# A nanobody against a Terriglobia transglycosylase SLT domain protein

A glutamate in a short acidic loop is the landmark of this site, and the starting nanobody gathered its CDR2 around it. Further along the loop lie an aspartate and a tryptophan, with helices and the chain's C-terminal tail nearby. The target is a transglycosylase SLT domain-containing protein from Terriglobia, possibly just one domain of it.

Target: MRKLITSGMFVMGIVSLPVSMSLSQARTTPSSDYRNDPRLQTLRNFFSKAECPAAKYSEAFLEAADAYELDWRLLPSLSFVESTGGKSARFNNLFGWDSGRAHFPNPIAAIHAVGYKLANSILYKDKSLDRLLATYNPKLEYAQKVKSVMRRISPSE

Starting nanobody: EVQLQASGGGLVQAGGSLRLSCAASGRTFNILRMAWFRQAPGKEREFVTAITWRRGRTSYTDSVKGRFTISRDNAKNTVYLEMNSLKPEDTAVYYCATSSMGTGNLGRDASEYQYWGQGTQVTVSS

Here is the predicted structure of the unmutated complex.
Amino acid sequence: MRKLITSGMFVMGIVSLPVSMSLSQARTTPSSDYRNDPRLQTLRNFFSKAECPAAKYSEAFLEAADAYELDWRLLPSLSFVESTGGKSARFNNLFGWDSGRAHFPNPIAAIHAVGYKLANSILYKDKSLDRLLATYNPKLEYAQKVKSVMRRISPSE
Amino acid sequence: EVQLQASGGGLVQAGGSLRLSCAASGRTFNILRMAWFRQAPGKEREFVTAITWRRGRTSYTDSVKGRFTISRDNAKNTVYLEMNSLKPEDTAVYYCATSSMGTGNLGRDASEYQYWGQGTQVTVSS
Repeated sequence: MRKLITSGMFVMGIVSLPVSMSLSQARTTPSSDYRNDPRLQTLRNFFSKAECPAAKYSEAFLEAADAYELDWRLLPSLSFVESTGGKSARFNNLFGWDSGRAHFPNPIAAIHAVGYKLANSILYKDKSLDRLLATYNPKLEYAQKVKSVMRRISPSE
Repeated sequence: EVQLQASGGGLVQAGGSLRLSCAASGRTFNILRMAWFRQAPGKEREFVTAITWRRGRTSYTDSVKGRFTISRDNAKNTVYLEMNSLKPEDTAVYYCATSSMGTGNLGRDASEYQYWGQGTQVTVSS
């Protein structure tokens, strides 16, 4: 996983995210009550079955998805493809930004920084899922890998 | 997985108003956005309006701006289309559609929507 961090992650992680401003904004997003949300246990089960450290951040993934209006499976799937849900992450960099060299103060900050960028950056906003994933990582098989994980979390159809 | 039921269509005189409803059932936890499309006789299906589920951001095709308003009631899993100042050109079958995949964009292409209602007829007489 760590050696296979690709040019798309490298481009995303280095240049376009004003980390401190985005992270501060993302951290102030109001918490929602997810206790009765079936997505929460589904996501916890997915990460726990694979023994991923990310399981304990399942609520944060949902909060970010709702705050940034992303498919709730997208950020968990990116983290799974990039660091196996945190198993190979360093510096709380669940998403392998800057070829694994990006630093985040904690995993929740990483989740919100990436979510914010996908929703708001000119590189990603207004793109379909396929085009977003090709921008994130241009390798031919990458989008299919991420979408396969999304289906493993919860089939969309 | 998601079932959509559109209703509220009918016959109305030009200048009149109608309110369409689209109720979602099934796996509604995943809904990211909902939209209205319409198809007039002999024409391609066209985008009318969409709304994002969580934040309520909206987009409208130019020909309906200022006349149509989309809204949602998340507790009822329902979206509404309030149509005012109706014109004969608004005559069409109106379809609601939903997307549970992708980004938070307000997609205008029918291919970006996975689930579709059966449609409800709106006829505007001159």

All structures and binding effects here came from computation, and none was measured. Residues are numbered sequentially along each chain rather than by an antibody scheme. Every swap was made in the binder, on the running best.

## CDR3 against the acidic loop

The first variant was S100→G, at a serine that only grazed the target's D71 and R73. Its predicted effect was positive, and it became the running best. The glycine backbone hydrogen-bonded to the target's R73 and S156, while the binder's F29 gained contact with target W72, and its M101 with target K147. Losing the side chain probably let the main chain settle closer.

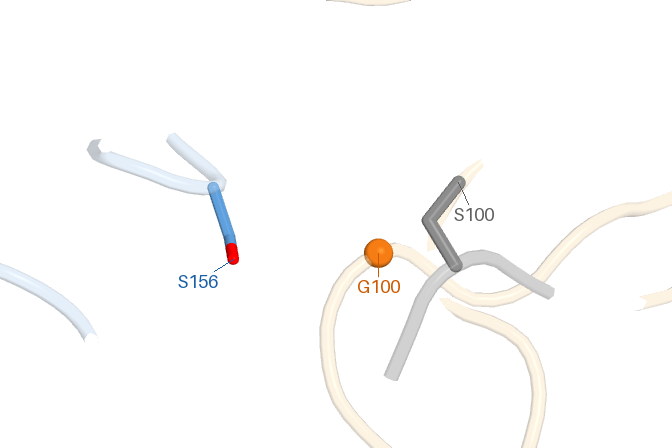
S100→G near target S156, with the old side chain in gray, the new in orange and target residues in blue. In every panel, a dashed line is a polar contact in that particular model; the description keeps to bonds found in a majority of the models.

G102→E replaced a glycine whose backbone hydrogen-bonded to the target's D71. This variant was predicted to bind far more weakly and was dropped. The model could not place it reliably, so its contacts are unknown, but a carboxylate beside D71 would plausibly bring both crowding and repulsion.

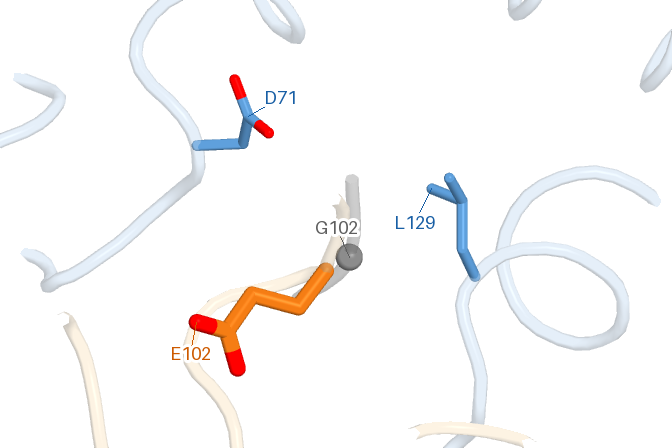
G102→E with target D71 and L129.

## The CDR2 and CDR1 flanks

R55→G/E112→S changed two residues together. In CDR2, R55 lay against the target's E69 and bonded to it through the backbone, while E112 in CDR3 just brushed target S128. The pair underperformed badly in silico and was discarded. G55 kept the backbone bond but lost the packing, S112 had no lasting contact, and the binder's Y115 lost its bond to the target's S156 backbone. Uncovering E69 may have mattered, though the two swaps cannot be separated.

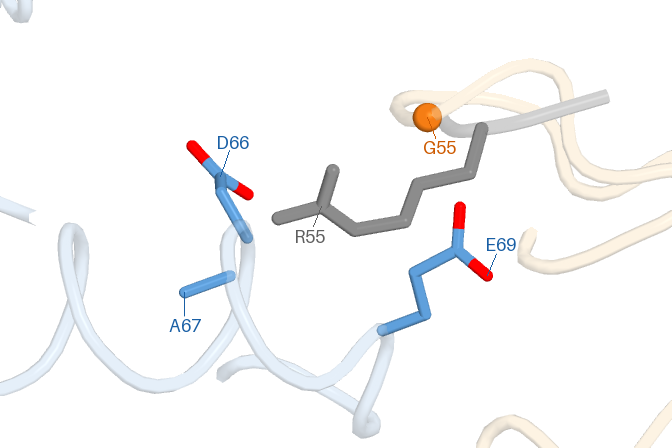
R55→G with target D66, A67 and E69.

In CDR1, F29→L altered a ring resting on the target's P38, R39 and W72. Tighter binding was predicted, and the leucine was carried forward. It kept the same partners, and the binder's N30 now also leaned on target R73. The patch seems to suit a hydrophobic side chain less bulky and rigid than phenylalanine.

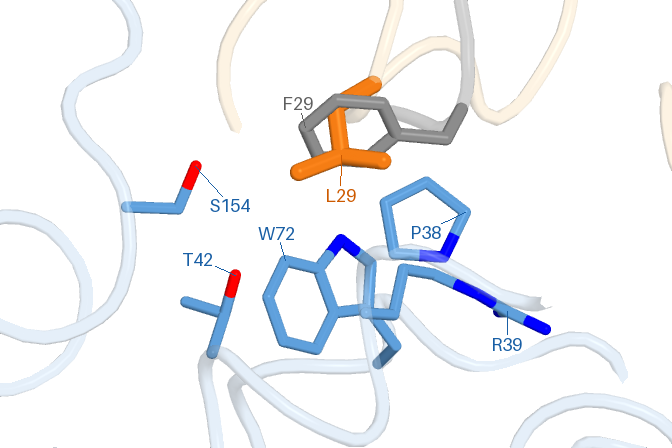
F29→L with target P38, R39, T42, W72 and S154.

Next came T52→R, at a CDR2 threonine that both touched and hydrogen-bonded to the target's E69. The predicted effect was strongly negative, so threonine stayed. The arginine touched E69 without forming a salt bridge, the binder's R54 lost its packing on target D66, and its R55 lost the backbone bond to E69. Despite the complementary charge, arginine was probably too long for this spot.

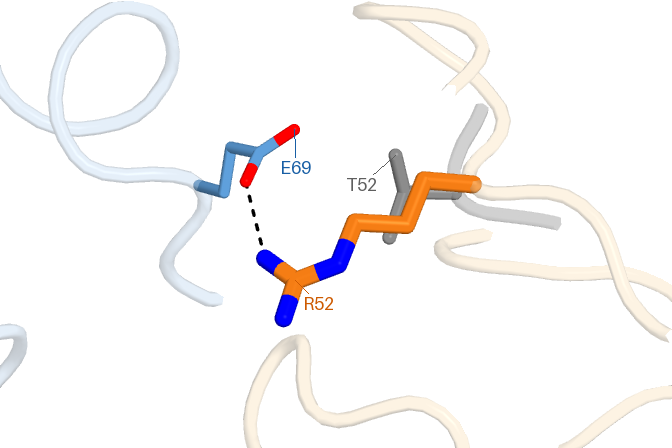
T52→R with target E69.

## Between the target's loops

N105→P removed a CDR3 asparagine that lay on the target's D126 and hydrogen-bonded to the backbone of D126 and K127. The variant was set aside, with much weaker binding predicted. Proline touched target E69 instead. On the binder, L32 lost contact with target D71, R54 its salt bridge to D66, and R55 its backbone bond to E69. Proline cannot donate hydrogen bonds and restricts the main chain, so it likely both released and reshaped the loop.

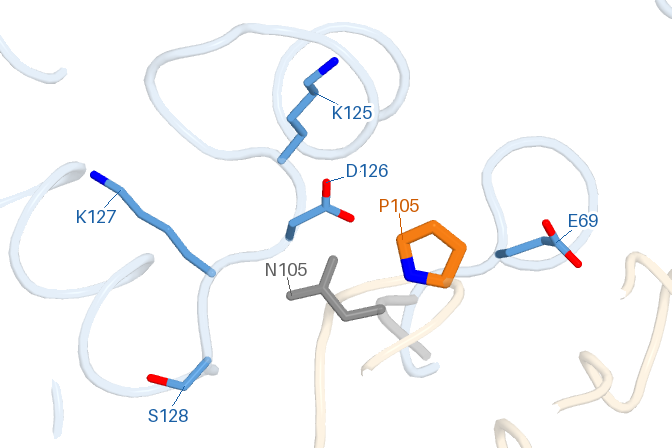
N105→P with target E69, K125, D126, K127 and S128.

L32→I exchanged a CDR1 leucine, resting against the target's D71, for its isomer. Predicted binding was essentially unchanged, and the running best kept leucine. Isoleucine made the same contact, suggesting that the branch point mattered little.

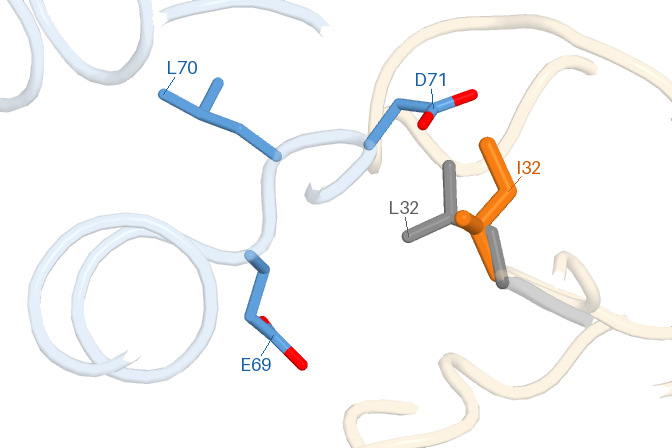
L32→I with target E69, L70 and D71.

R55→V replaced the arginine that lay along the target's E69, bonding to it through the main chain and also to the backbone of target A67. It underperformed in silico and was not kept. Valine still touched E69 but made neither hydrogen bond. As with the earlier glycine variant, the result fits a need for a long polar side chain over this acidic patch.

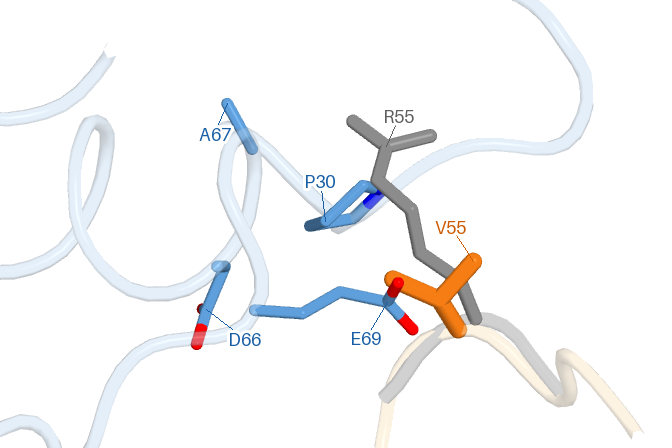
R55→V with target P30, D66, A67 and E69.

## The CDR3 main chain

G102→S put a small, neutral side chain on the glycine bonded to the target's D71. The predicted effect was negative, and glycine remained. Serine preserved that bond, while the binder's T103 gained a backbone bond to D71 and its E112 touched target S128. However, T103 let go of the target's K127, binder G104 lost its backbone bond to E69, and binder L29 left P38. Taken with the glutamate result, this suggests that even a small side chain here displaces the loop.

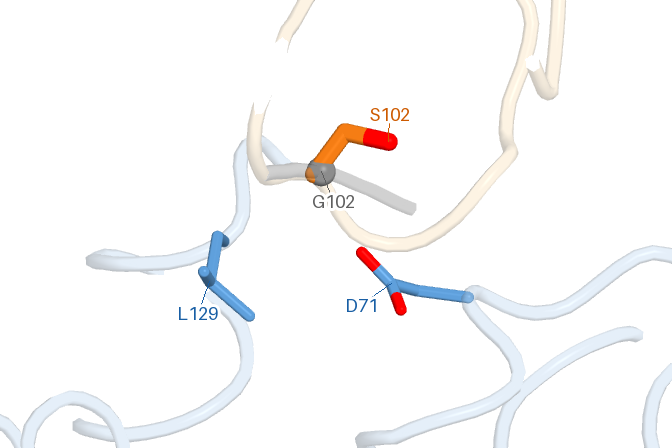
G102→S with target D71 and L129.

With G100→Y, an aromatic ring went where the glycine backbone bonded to the target's R73 and S156. This variant fell far short of the running best in silico and was abandoned. Tyrosine leaned on S156, but both bonds vanished. Glycine, serine and tyrosine thus ranked in order of increasing size, as expected if the main chain must approach closely.

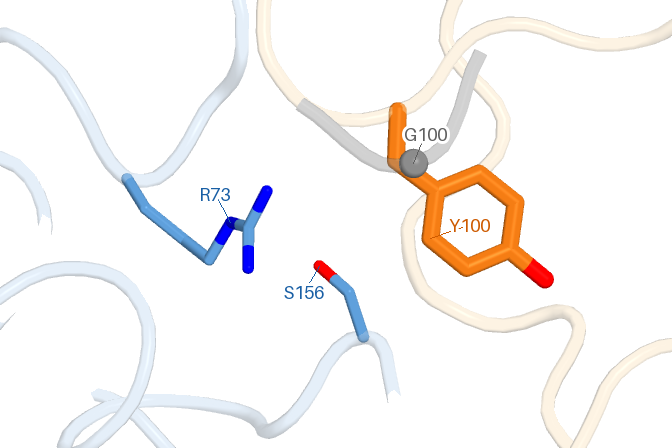
G100→Y with target R73 and S156.

## The helical edge and the CDR loops

R54→A shortened a CDR2 arginine that packed against and formed a salt bridge with the target's D66, while also sitting near the target's positively charged R39. The variant was predicted to bind more tightly and became the running best. Alanine still touched D66, and the binder's L29 gained a backbone hydrogen bond to target W72. Relieving the repulsion from R39 apparently outweighed the lost salt bridge.

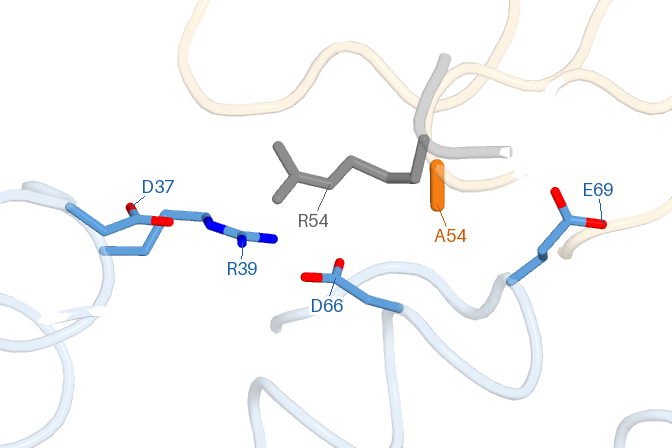
R54→A with target D37, R39, D66 and E69.

L32→I/G107→S combined a swap at the leucine touching target D71 with one at a CDR3 glycine that had no persistent target contact. The pair outperformed the running best in silico, and both swaps were kept. I32 still touched D71 and S107 made no lasting contact, so the contacts do not explain the gain. L32→I had been neutral alone, which hints at a role for the serine, but that was before R54→A, and G107→S was never tried by itself.

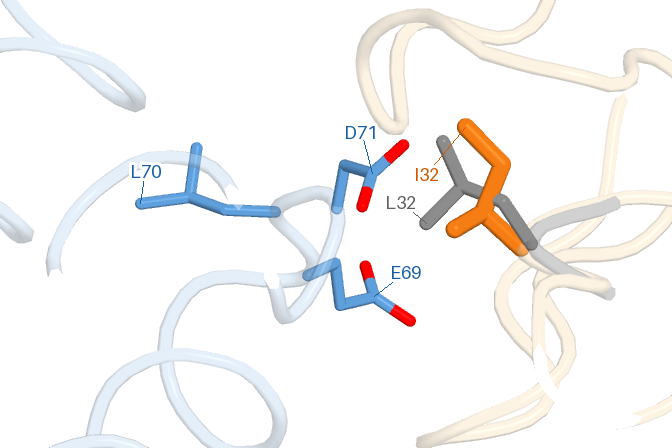
L32→I with target E69, L70 and D71.

## The tryptophan and the C-terminal tail

In L29→P/Y115→Q, the outgoing leucine covered the target's P38, R39 and W72, with a backbone bond to W72, and the outgoing CDR3 tyrosine bonded to the backbone of target S156. Weaker binding was predicted, and neither swap was retained. Proline kept the W72 bond but packed only on R39, and Q115 found no stable partner. The binder's N30 also lost contact with target R73 and the S154 backbone. Either swap, or both, could have been responsible.

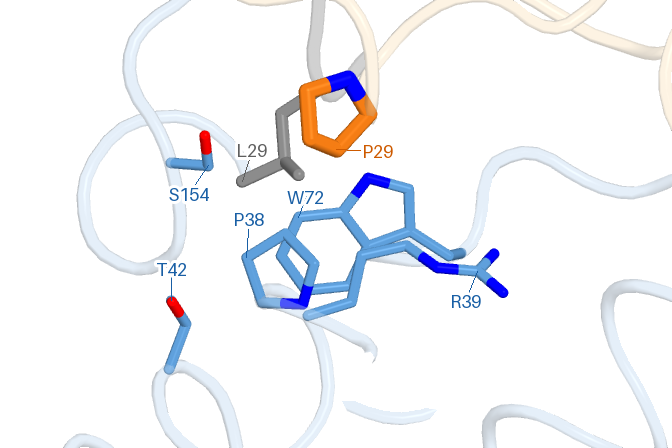
L29→P with target P38, R39, T42, W72 and S154.

N30→D charged a CDR1 asparagine that leaned on the target's R73 and hydrogen-bonded to W72, S154 and the backbone of S154 and P155. The predicted effect was large and negative, so asparagine stayed. Aspartate formed a salt bridge with R73 and still bonded to S154, but lost the bonds to W72 and the tail's backbone. The binder's L29 lost packing on target R39 and W72, and its G100 the bond to S156, although its T103 gained contacts with target D71 and L132. The amide's ability to donate hydrogen bonds was probably worth more than the ion pair.

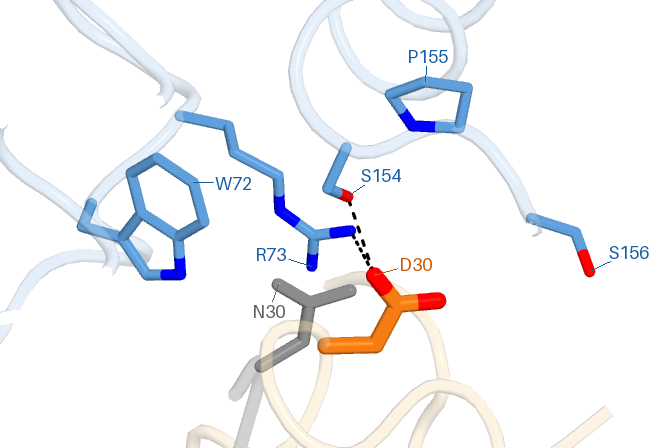
N30→D with target W72, R73, S154, P155 and S156.

R27→Q changed a CDR1 arginine lying against the target's P155. It made no appreciable difference in silico, and arginine was left in place. Glutamine hydrogen-bonded to the P155 backbone, while the binder's E112 touched target S128 and its L29 lost packing on W72. These gains and losses may simply have balanced.

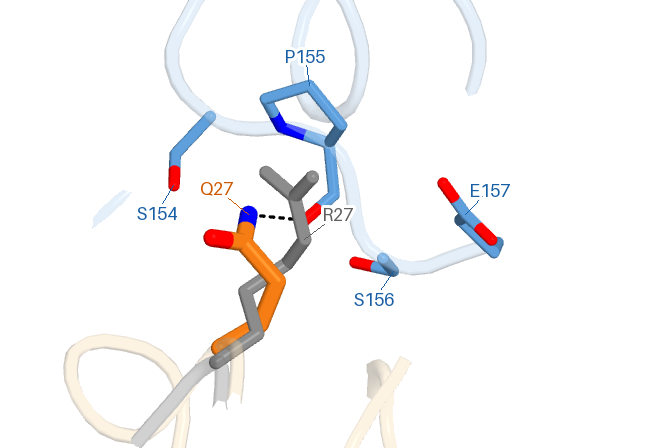
R27→Q with target S154, P155, S156 and E157.

## The whole interface

The best design overall carried F29→L/L32→I/R54→A/S100→G/G107→S. It was predicted to bind far more tightly than the starting nanobody, with a confidently modelled interface.

Final nanobody: EVQLQASGGGLVQAGGSLRLSCAASGRTLNIIRMAWFRQAPGKEREFVTAITWARGRTSYTDSVKGRFTISRDNAKNTVYLEMNSLKPEDTAVYYCATSGMGTGNLSRDASEYQYWGQGTQVTVSS

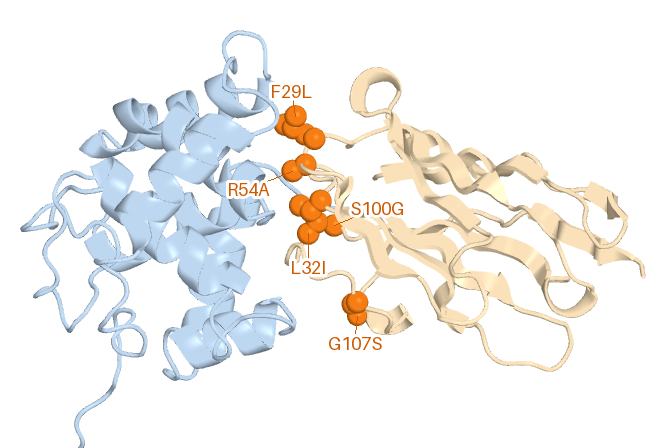
The final complex, with the target in pale blue, the binder in pale orange and side chains that differ from the start as orange spheres.

The predictions favor a binder that brings its CDR3 main chain close to the target. That means glycines at 100 and 102, bonding to the target's R73, S156 and D71, and an asparagine at 105 to hold the backbone of target D126 and K127. In CDR1, they favor leucine at 29 on the target's P38, R39 and W72, and a neutral amide at 30 linking W72 to the tail. Binder positions 27 and 32 appeared more tolerant, and serine at 107 is worth keeping alongside I32.

Around the target's E69, the modelled preference is for a short hydroxyl side chain at binder position 52 and a long arginine at 55, with R57, never varied, supplying the salt bridge. Position 54 did better small and uncharged, given target R39 nearby. The things to avoid are side chains on the close-fitting glycines, proline at 105, and charges chosen for one apparent partner without regard to space, neighbouring charges or the hydrogen bonds they displace.